The target is amicyanin from Nocardia.

Target sequence: MKFSPATLTVKTGDTVTWKFADRVPHAVQGIGDAAMGINSPIFTKGEWSYTFPVAGTYRYLCPLHPDMRGTVTVQ

Starting antibody Fv, numbered sequentially along each chain: VH: QVQLVQSGAEVKKPGSSVKVSCKASGGISRSYFIHWVRQAPGQGLEWMGGILPSHDYADYNQRFKGRVTITADESTSTAYMELSSLRSEDTAVYYCARINIYVRRGRAFDYWGQGTLVTVSS VL: DIVMTQTPLSLSVTPGQPASISCRSSQSFDDDDDYTYLHWYLQKPGQSPQLLIYFVSNRDSGVPDRFSGSGSGTDFTLKISRVEAEDVGVYYCMQNLYPPYTFGQGTKLEIK

Predicted complex (target, then binder):
């Protein structure tokens, strides 16, 4: 299982939406203190969004599947 | 206070099955991932699998897939591990343990049950 | 499977002296240094395992500050600055990034 795309570049103020449809429960959880605001509920279907107010590199994972990872670069 | 309380010791014959229970005294939260880890006498720890009870989602160590079934009953706050086709090498203490996936500390096994000795002998 | 190799497999330590336990993984973890899924547990005689250190270097609540963890890549270390009698037991490292989750073979610490 993987996030697709695994890397994404956006601008400050942009909103990123994660969608899951594979009927396996997932969540989106930020890695590190700067990404603490990235903390979705667990869901098997649907979407969750986060708006990035500050430039930086934000890594995240699924806490149920911690080898399932991605990165948002905010410029 | 969270406590994980497991069912009592069992003596089983080769070829039979065993089902061990693990009751969470503080209830099973939708964020609690309940795992099973076993320890053969004088040996190390071996991860067997886990369940997210709120979503009835189980994940297994492939070494046990086909012989292990992990389930949960939210109404009784209890998780179960059933191991079939028992062999003498399945003699071990079986532990349940918790991950709370929403907290940093919960990514490790922060609470463990007391263990259940399963002895497989003729 | 990721193999976690601990050295030494046993230690005999005079109270008040330091101890050091090494844990080496067969693959480097491709993750943030602050968020590496490497944890340490202590199993005291006759007890269940208990969490000591999570994410390489963070002490669990109630763990004395004489315990510290460090490392990166494939090499991780648990240190006890001054061993006490209550520290007797078997120490395990564990990774839970890549399934199947795996433990080191354990390091038995005894008091001399």

All structures and binding outcomes here are computer predictions, not measurements.

## Step 1: heavy Y102F

Heavy Y102, in CDR-H3, rests against target I42 and hydrogen-bonds to its backbone. Taken on its own, Y102F appears binding-neutral in the prediction and is not kept. Phenylalanine loses the bond but still touches I42, suggesting that the hydroxyl adds little here.

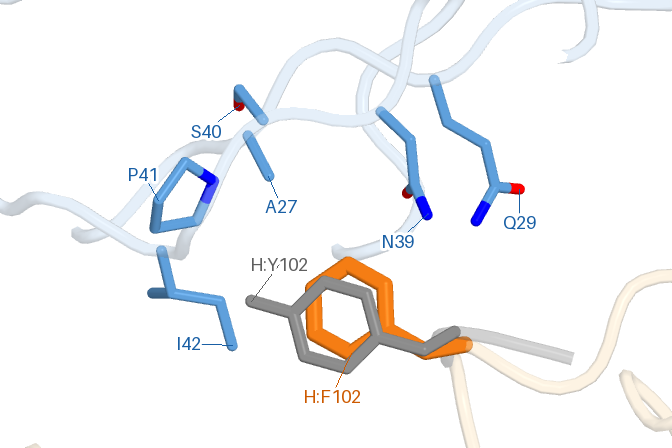
Heavy Y102F near target S40 and I42, with the old side chain gray, the new one orange and target residues blue. Each close-up shows one of several predicted models, with close polar atoms joined by dashes; the text counts only contacts that most of the models share.

## Step 2: light L97E

Light L97, in CDR-L3, lies against target P66. With L97E, predicted association improves greatly, and this becomes the running best.

Glutamate still touches P66, and adds a salt bridge to target R69 and a backbone-to-backbone hydrogen bond with target D67. Light Y35 gains contacts with target L61 and R69, while heavy L52 and Y57 lose some packing. The gain may reflect both charge pairing and this wider resettling.

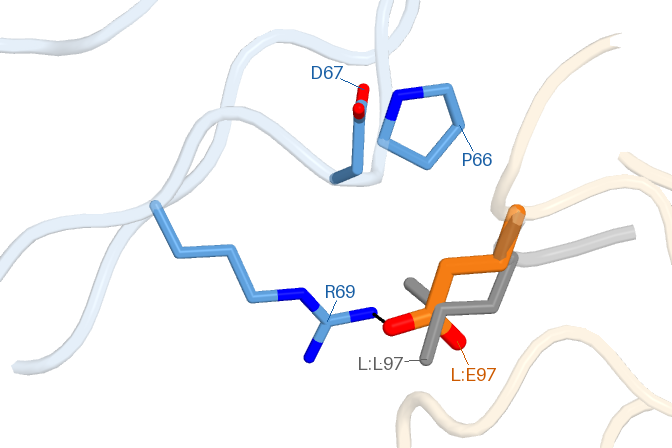
Light L97E beside target P66, D67 and R69.

## Step 3: light V56A+E97L

Light V56, in CDR-L2, has no lasting target contact, while light E97 engages target P66, D67 and R69. The variant's predicted binding falls far below the running best, and neither swap is kept.

A56 also stays off the target. L97 retains only P66, and light D33 loses its hold on target I31 and R69. Weaker pairing with R69 may matter in this setting, but the loss cannot be assigned to either swap alone.

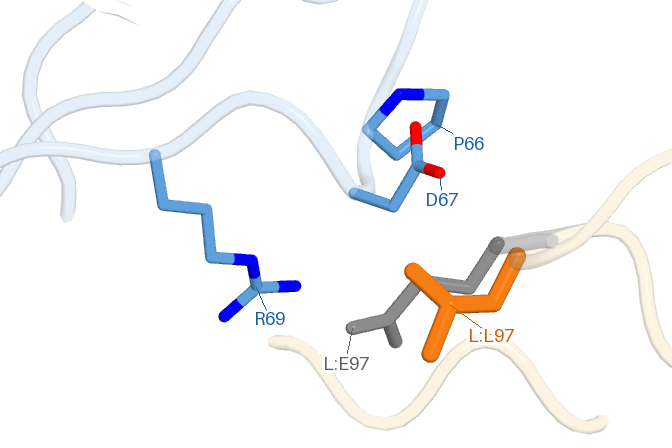
Light E97L beside target P66, D67 and R69.

## Step 4: heavy R107T

Heavy R107, in CDR-H3, hydrogen-bonds to target Q29. Following R107T, computed affinity decreases relative to the running best, so arginine stays. Threonine makes no stable contact, probably because it is too short to reach this part of the target.

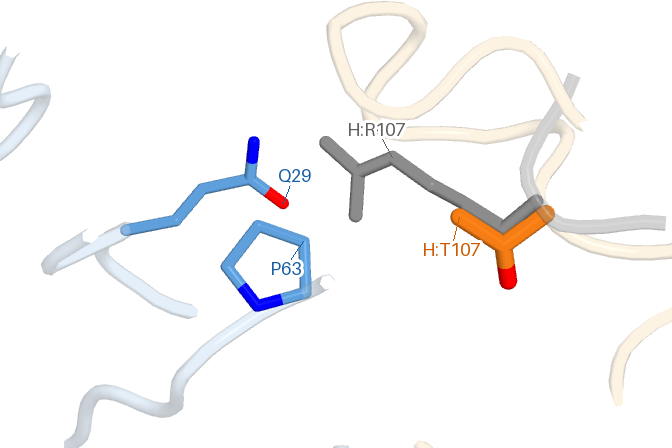
Heavy R107T near target Q29 and P63.

## Step 5: light Y37R

Light Y37, in CDR-L1, covers target L61 and P66. The Y37R variant is predicted to bind far worse and is dropped.

Arginine keeps P66, loses L61 and brings a positive charge close to target R69. The salt bridge from light D33 to R69 also disappears. Repulsion and poorer nonpolar packing are the likely causes.

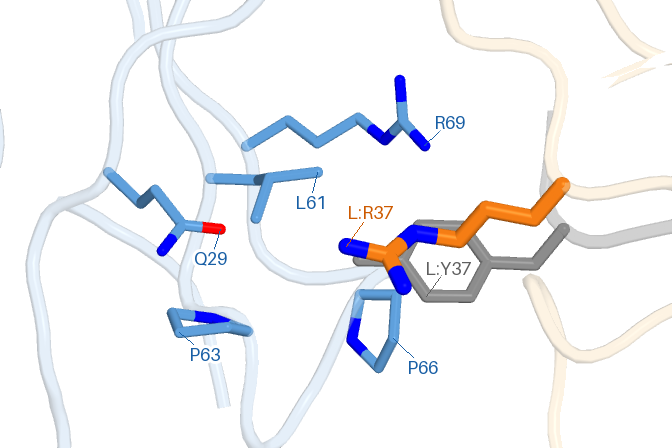
Light Y37R among target L61, P66 and R69.

## Step 6: heavy R107W

This swap replaces the arginine bonded to target Q29 with a large aromatic side chain. On its own, R107W appears to disfavor modelled binding and is set aside. Tryptophan leans on target P63 but gives up Q29, and its bulk may suit the site poorly.

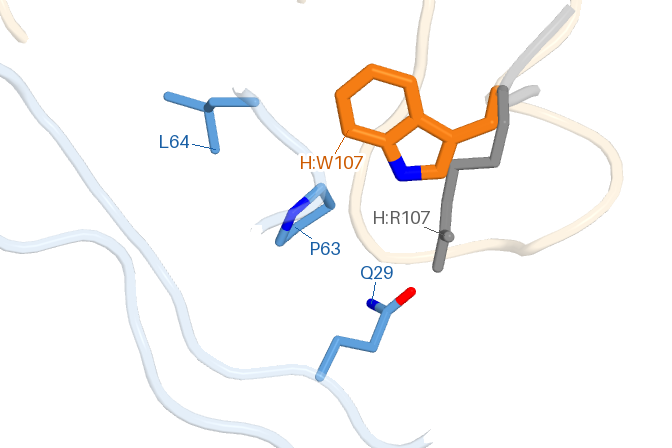
Heavy R107W near target Q29, P63 and L64.

## Step 7: heavy I101F

Heavy I101, in CDR-H3, touches target I42 and P63 and makes a backbone hydrogen bond to target Q29. With I101F, predicted association seems to hold, and the running best is unchanged. Phenylalanine adds target L64 to the packing but loses the bond, plausibly an even trade.

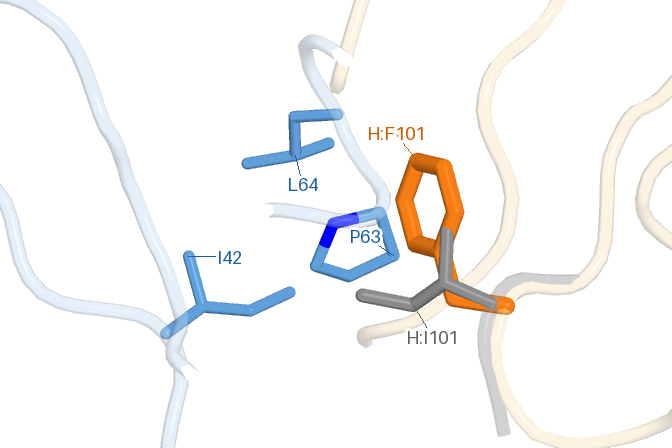
Heavy I101F beside target I42, P63 and L64.

## Step 8: heavy Y57I

Heavy Y57, in CDR-H2, lies across target V24 and P25 and hydrogen-bonds to target H65. In predicted binding, Y57I underperforms the running best by a wide margin and is discarded.

Isoleucine reaches only P25, and neighboring heavy H55 loses its own P25 contact. A short, branched side chain probably cannot cover this loop as a flat ring does.

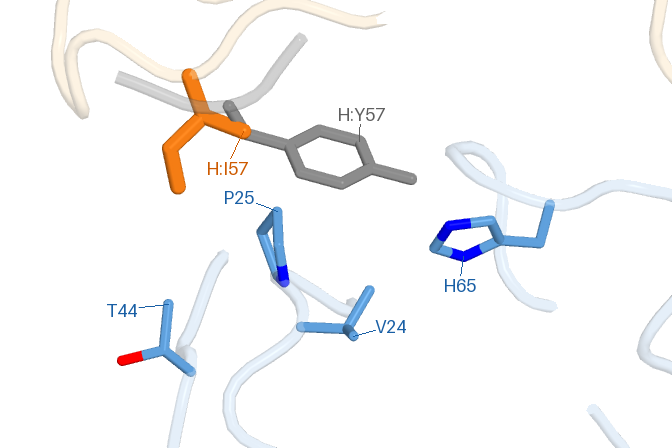
Heavy Y57I near target V24, P25 and H65.

## Step 9: heavy I101Y

Tyrosine replaces the isoleucine that meets target Q29, I42 and P63. Expected affinity decreases against the running best, so I101 remains.

Y101 touches target P63 and L64 but loses I42 and Q29. Heavy H55 and R104 gain hydrogen bonds to the target backbone, while heavy Y57 loses target H65 and light Y35 loses target L61. Since phenylalanine is tolerated, the extra hydroxyl probably fits this nonpolar patch badly and shifts the interface.

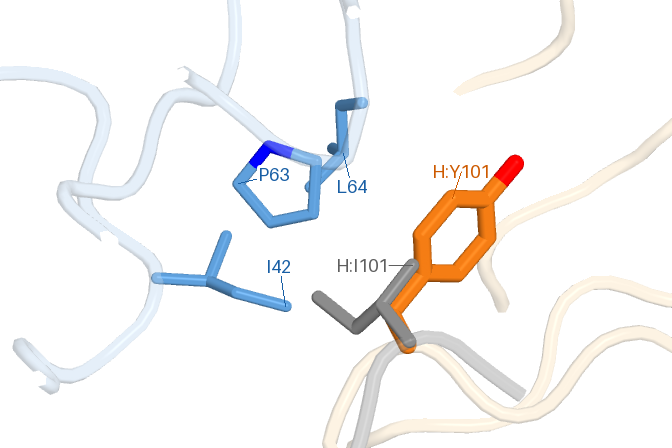
Heavy I101Y beside target I42, P63 and L64.

## Step 10: heavy R107H

Heavy R107, the hydrogen-bond partner of target Q29, changes to histidine. The R107H variant is predicted to bind better and becomes the running best.

Histidine only grazes target Q29 and P63, so the contacts do not explain the gain. Arginine's bond is evidently dispensable, and a compact polar ring may simply fit better than arginine, threonine or tryptophan.

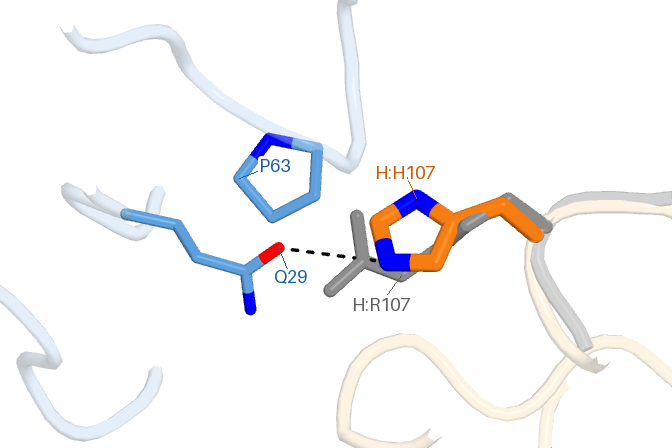
Heavy R107H near target Q29 and P63.

## Step 11: light Y37R

Light Y37 still covers target L61 and P66, now with heavy H107 in place. Taken alone, Y37R strongly disfavors predicted binding and is again dropped.

Arginine once more leaves L61 and sits near target R69, while light Y35 loses its contacts with both. The repeat supports the idea that positive charge is unwelcome here.

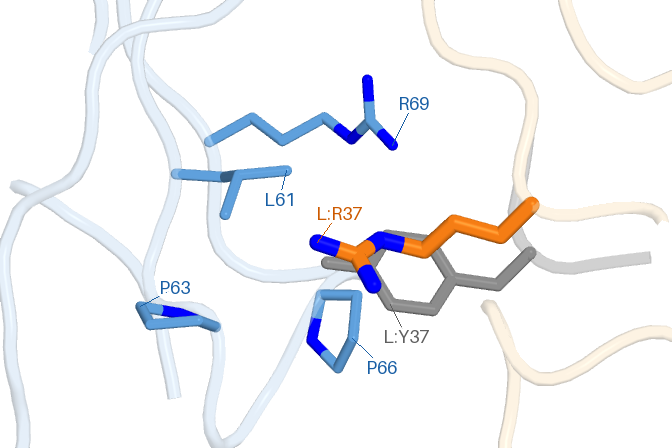
Light Y37R among target L61, P63, P66 and R69.

## Step 12: heavy Y57F + light Y98G

In the running best, heavy Y57 touches target V24 and P25 but no longer bonds to target H65. Light Y98, in CDR-L3, rests on target D67. With both swaps, computed association seems to hold, and neither is carried forward.

F57 preserves the packing, G98 loses touch with the target, and heavy I101 picks up target L64. Unless opposing effects cancel, neither the Y57 hydroxyl nor the Y98 ring seems to contribute much.

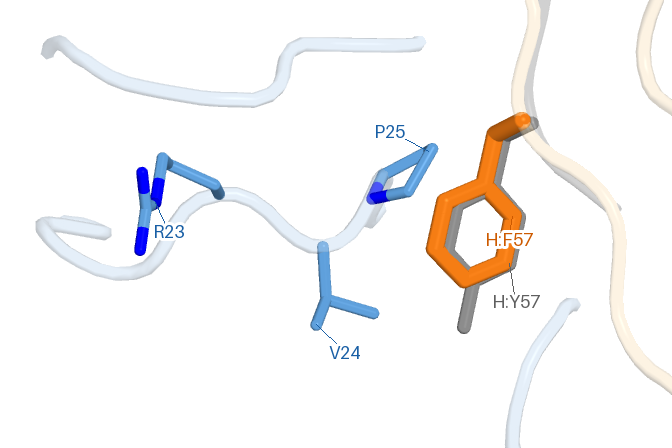
Heavy Y57F near target R23, V24 and P25.

## Step 13: heavy Y57W

A larger ring replaces the tyrosine lying over target V24 and P25. The Y57W variant's predicted binding parallels the running best, which keeps Y57. Tryptophan covers the same residues, and heavy I101 again gains target L64. The position appears to need an aromatic face, with little preference among those tried.

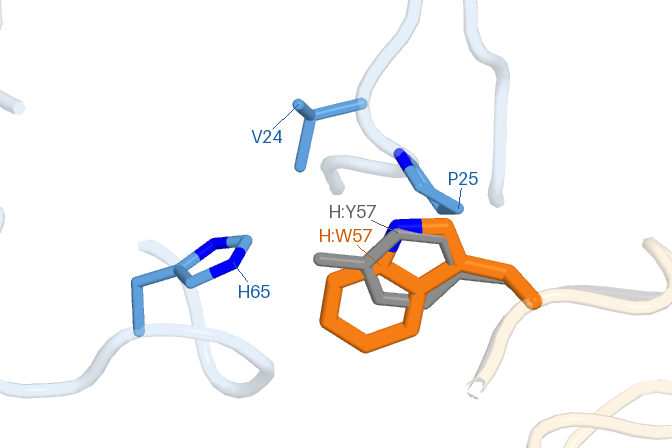
Heavy Y57W near target V24, P25 and H65.

## Step 14: heavy F33I+H55F

Heavy F33, in CDR-H1, touches target L64, and heavy H55, in CDR-H2, touches target P25 and I42. Following the paired swaps, modelled affinity increases, giving a new running best.

I33 keeps L64, which heavy I101 now also reaches. F55 keeps P25 and I42 and extends to target T44. Broader nonpolar coverage is a plausible reason, though neither swap can be credited separately.

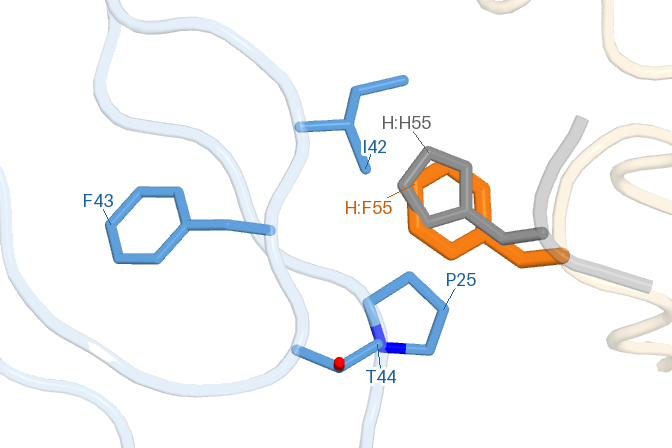
Heavy H55F beside target P25, I42 and T44.

## Step 15: light E97L

Light E97 touches target P66, shares a backbone hydrogen bond with target D67 and pairs with target R69. The E97L variant is predicted to bind about equally, and E97 stays.

Leucine loses the polar links and lies against P66 and D67. The contacts do not explain the contrast with step 2. Glutamate's value seems to depend on the rest of the binder, and the intervening heavy swaps may make it less necessary.

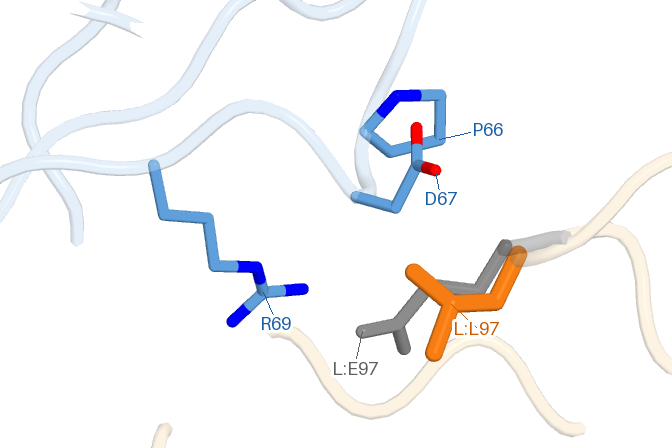
Light E97L beside target P66, D67 and R69.

## The final design and what the target wants

The overall best carries heavy F33I+H55F+R107H and light L97E. It is predicted to bind far better than the start, with a confidently modelled interface.

Final sequence: VH: QVQLVQSGAEVKKPGSSVKVSCKASGGISRSYIIHWVRQAPGQGLEWMGGILPSFDYADYNQRFKGRVTITADESTSTAYMELSSLRSEDTAVYYCARINIYVRRGHAFDYWGQGTLVTVSS VL: DIVMTQTPLSLSVTPGQPASISCRSSQSFDDDDDYTYLHWYLQKPGQSPQLLIYFVSNRDSGVPDRFSGSGSGTDFTLKISRVEAEDVGVYYCMQNEYPPYTFGQGTKLEIK

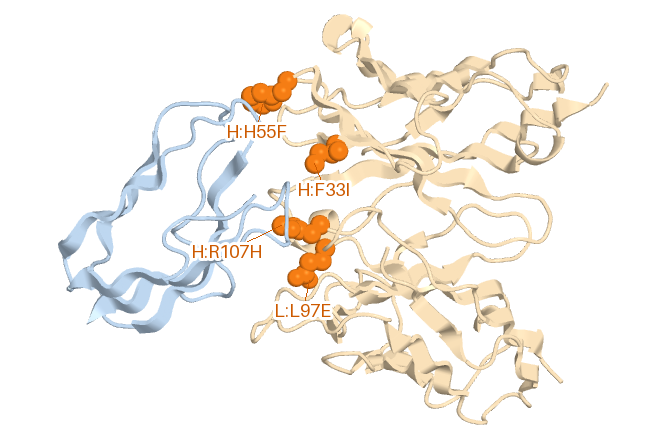
The whole final complex, with the target pale blue, the binder pale orange and side chains that differ from the start as orange spheres.

On the heavy chain, the predictions favor nonpolar coverage of target V24, P25, I42, P63 and L64, supplied by positions 33, 52, 55, 57 and 101. Heavy 57 does best with an aromatic ring, heavy 101 accepts isoleucine or phenylalanine, and I33 and F55 are supported only as a pair. Histidine is the best residue tried at heavy 107, despite making little contact.

On the light chain, they favor acidic residues facing the target's arginines: D32 at target R59, and D31, D33 and E97 around target R69. The aspartates are supported by modelled contacts alone, and the benefit of E97 varies with context. Light Y35 and Y37 provide aromatic cover for target I31, L61 and P66.

The predictions argue most strongly against arginine at light 37, close to target R69, and against trading the ring at heavy 57 for isoleucine. They also disfavor tyrosine at heavy 101, and threonine or tryptophan at heavy 107.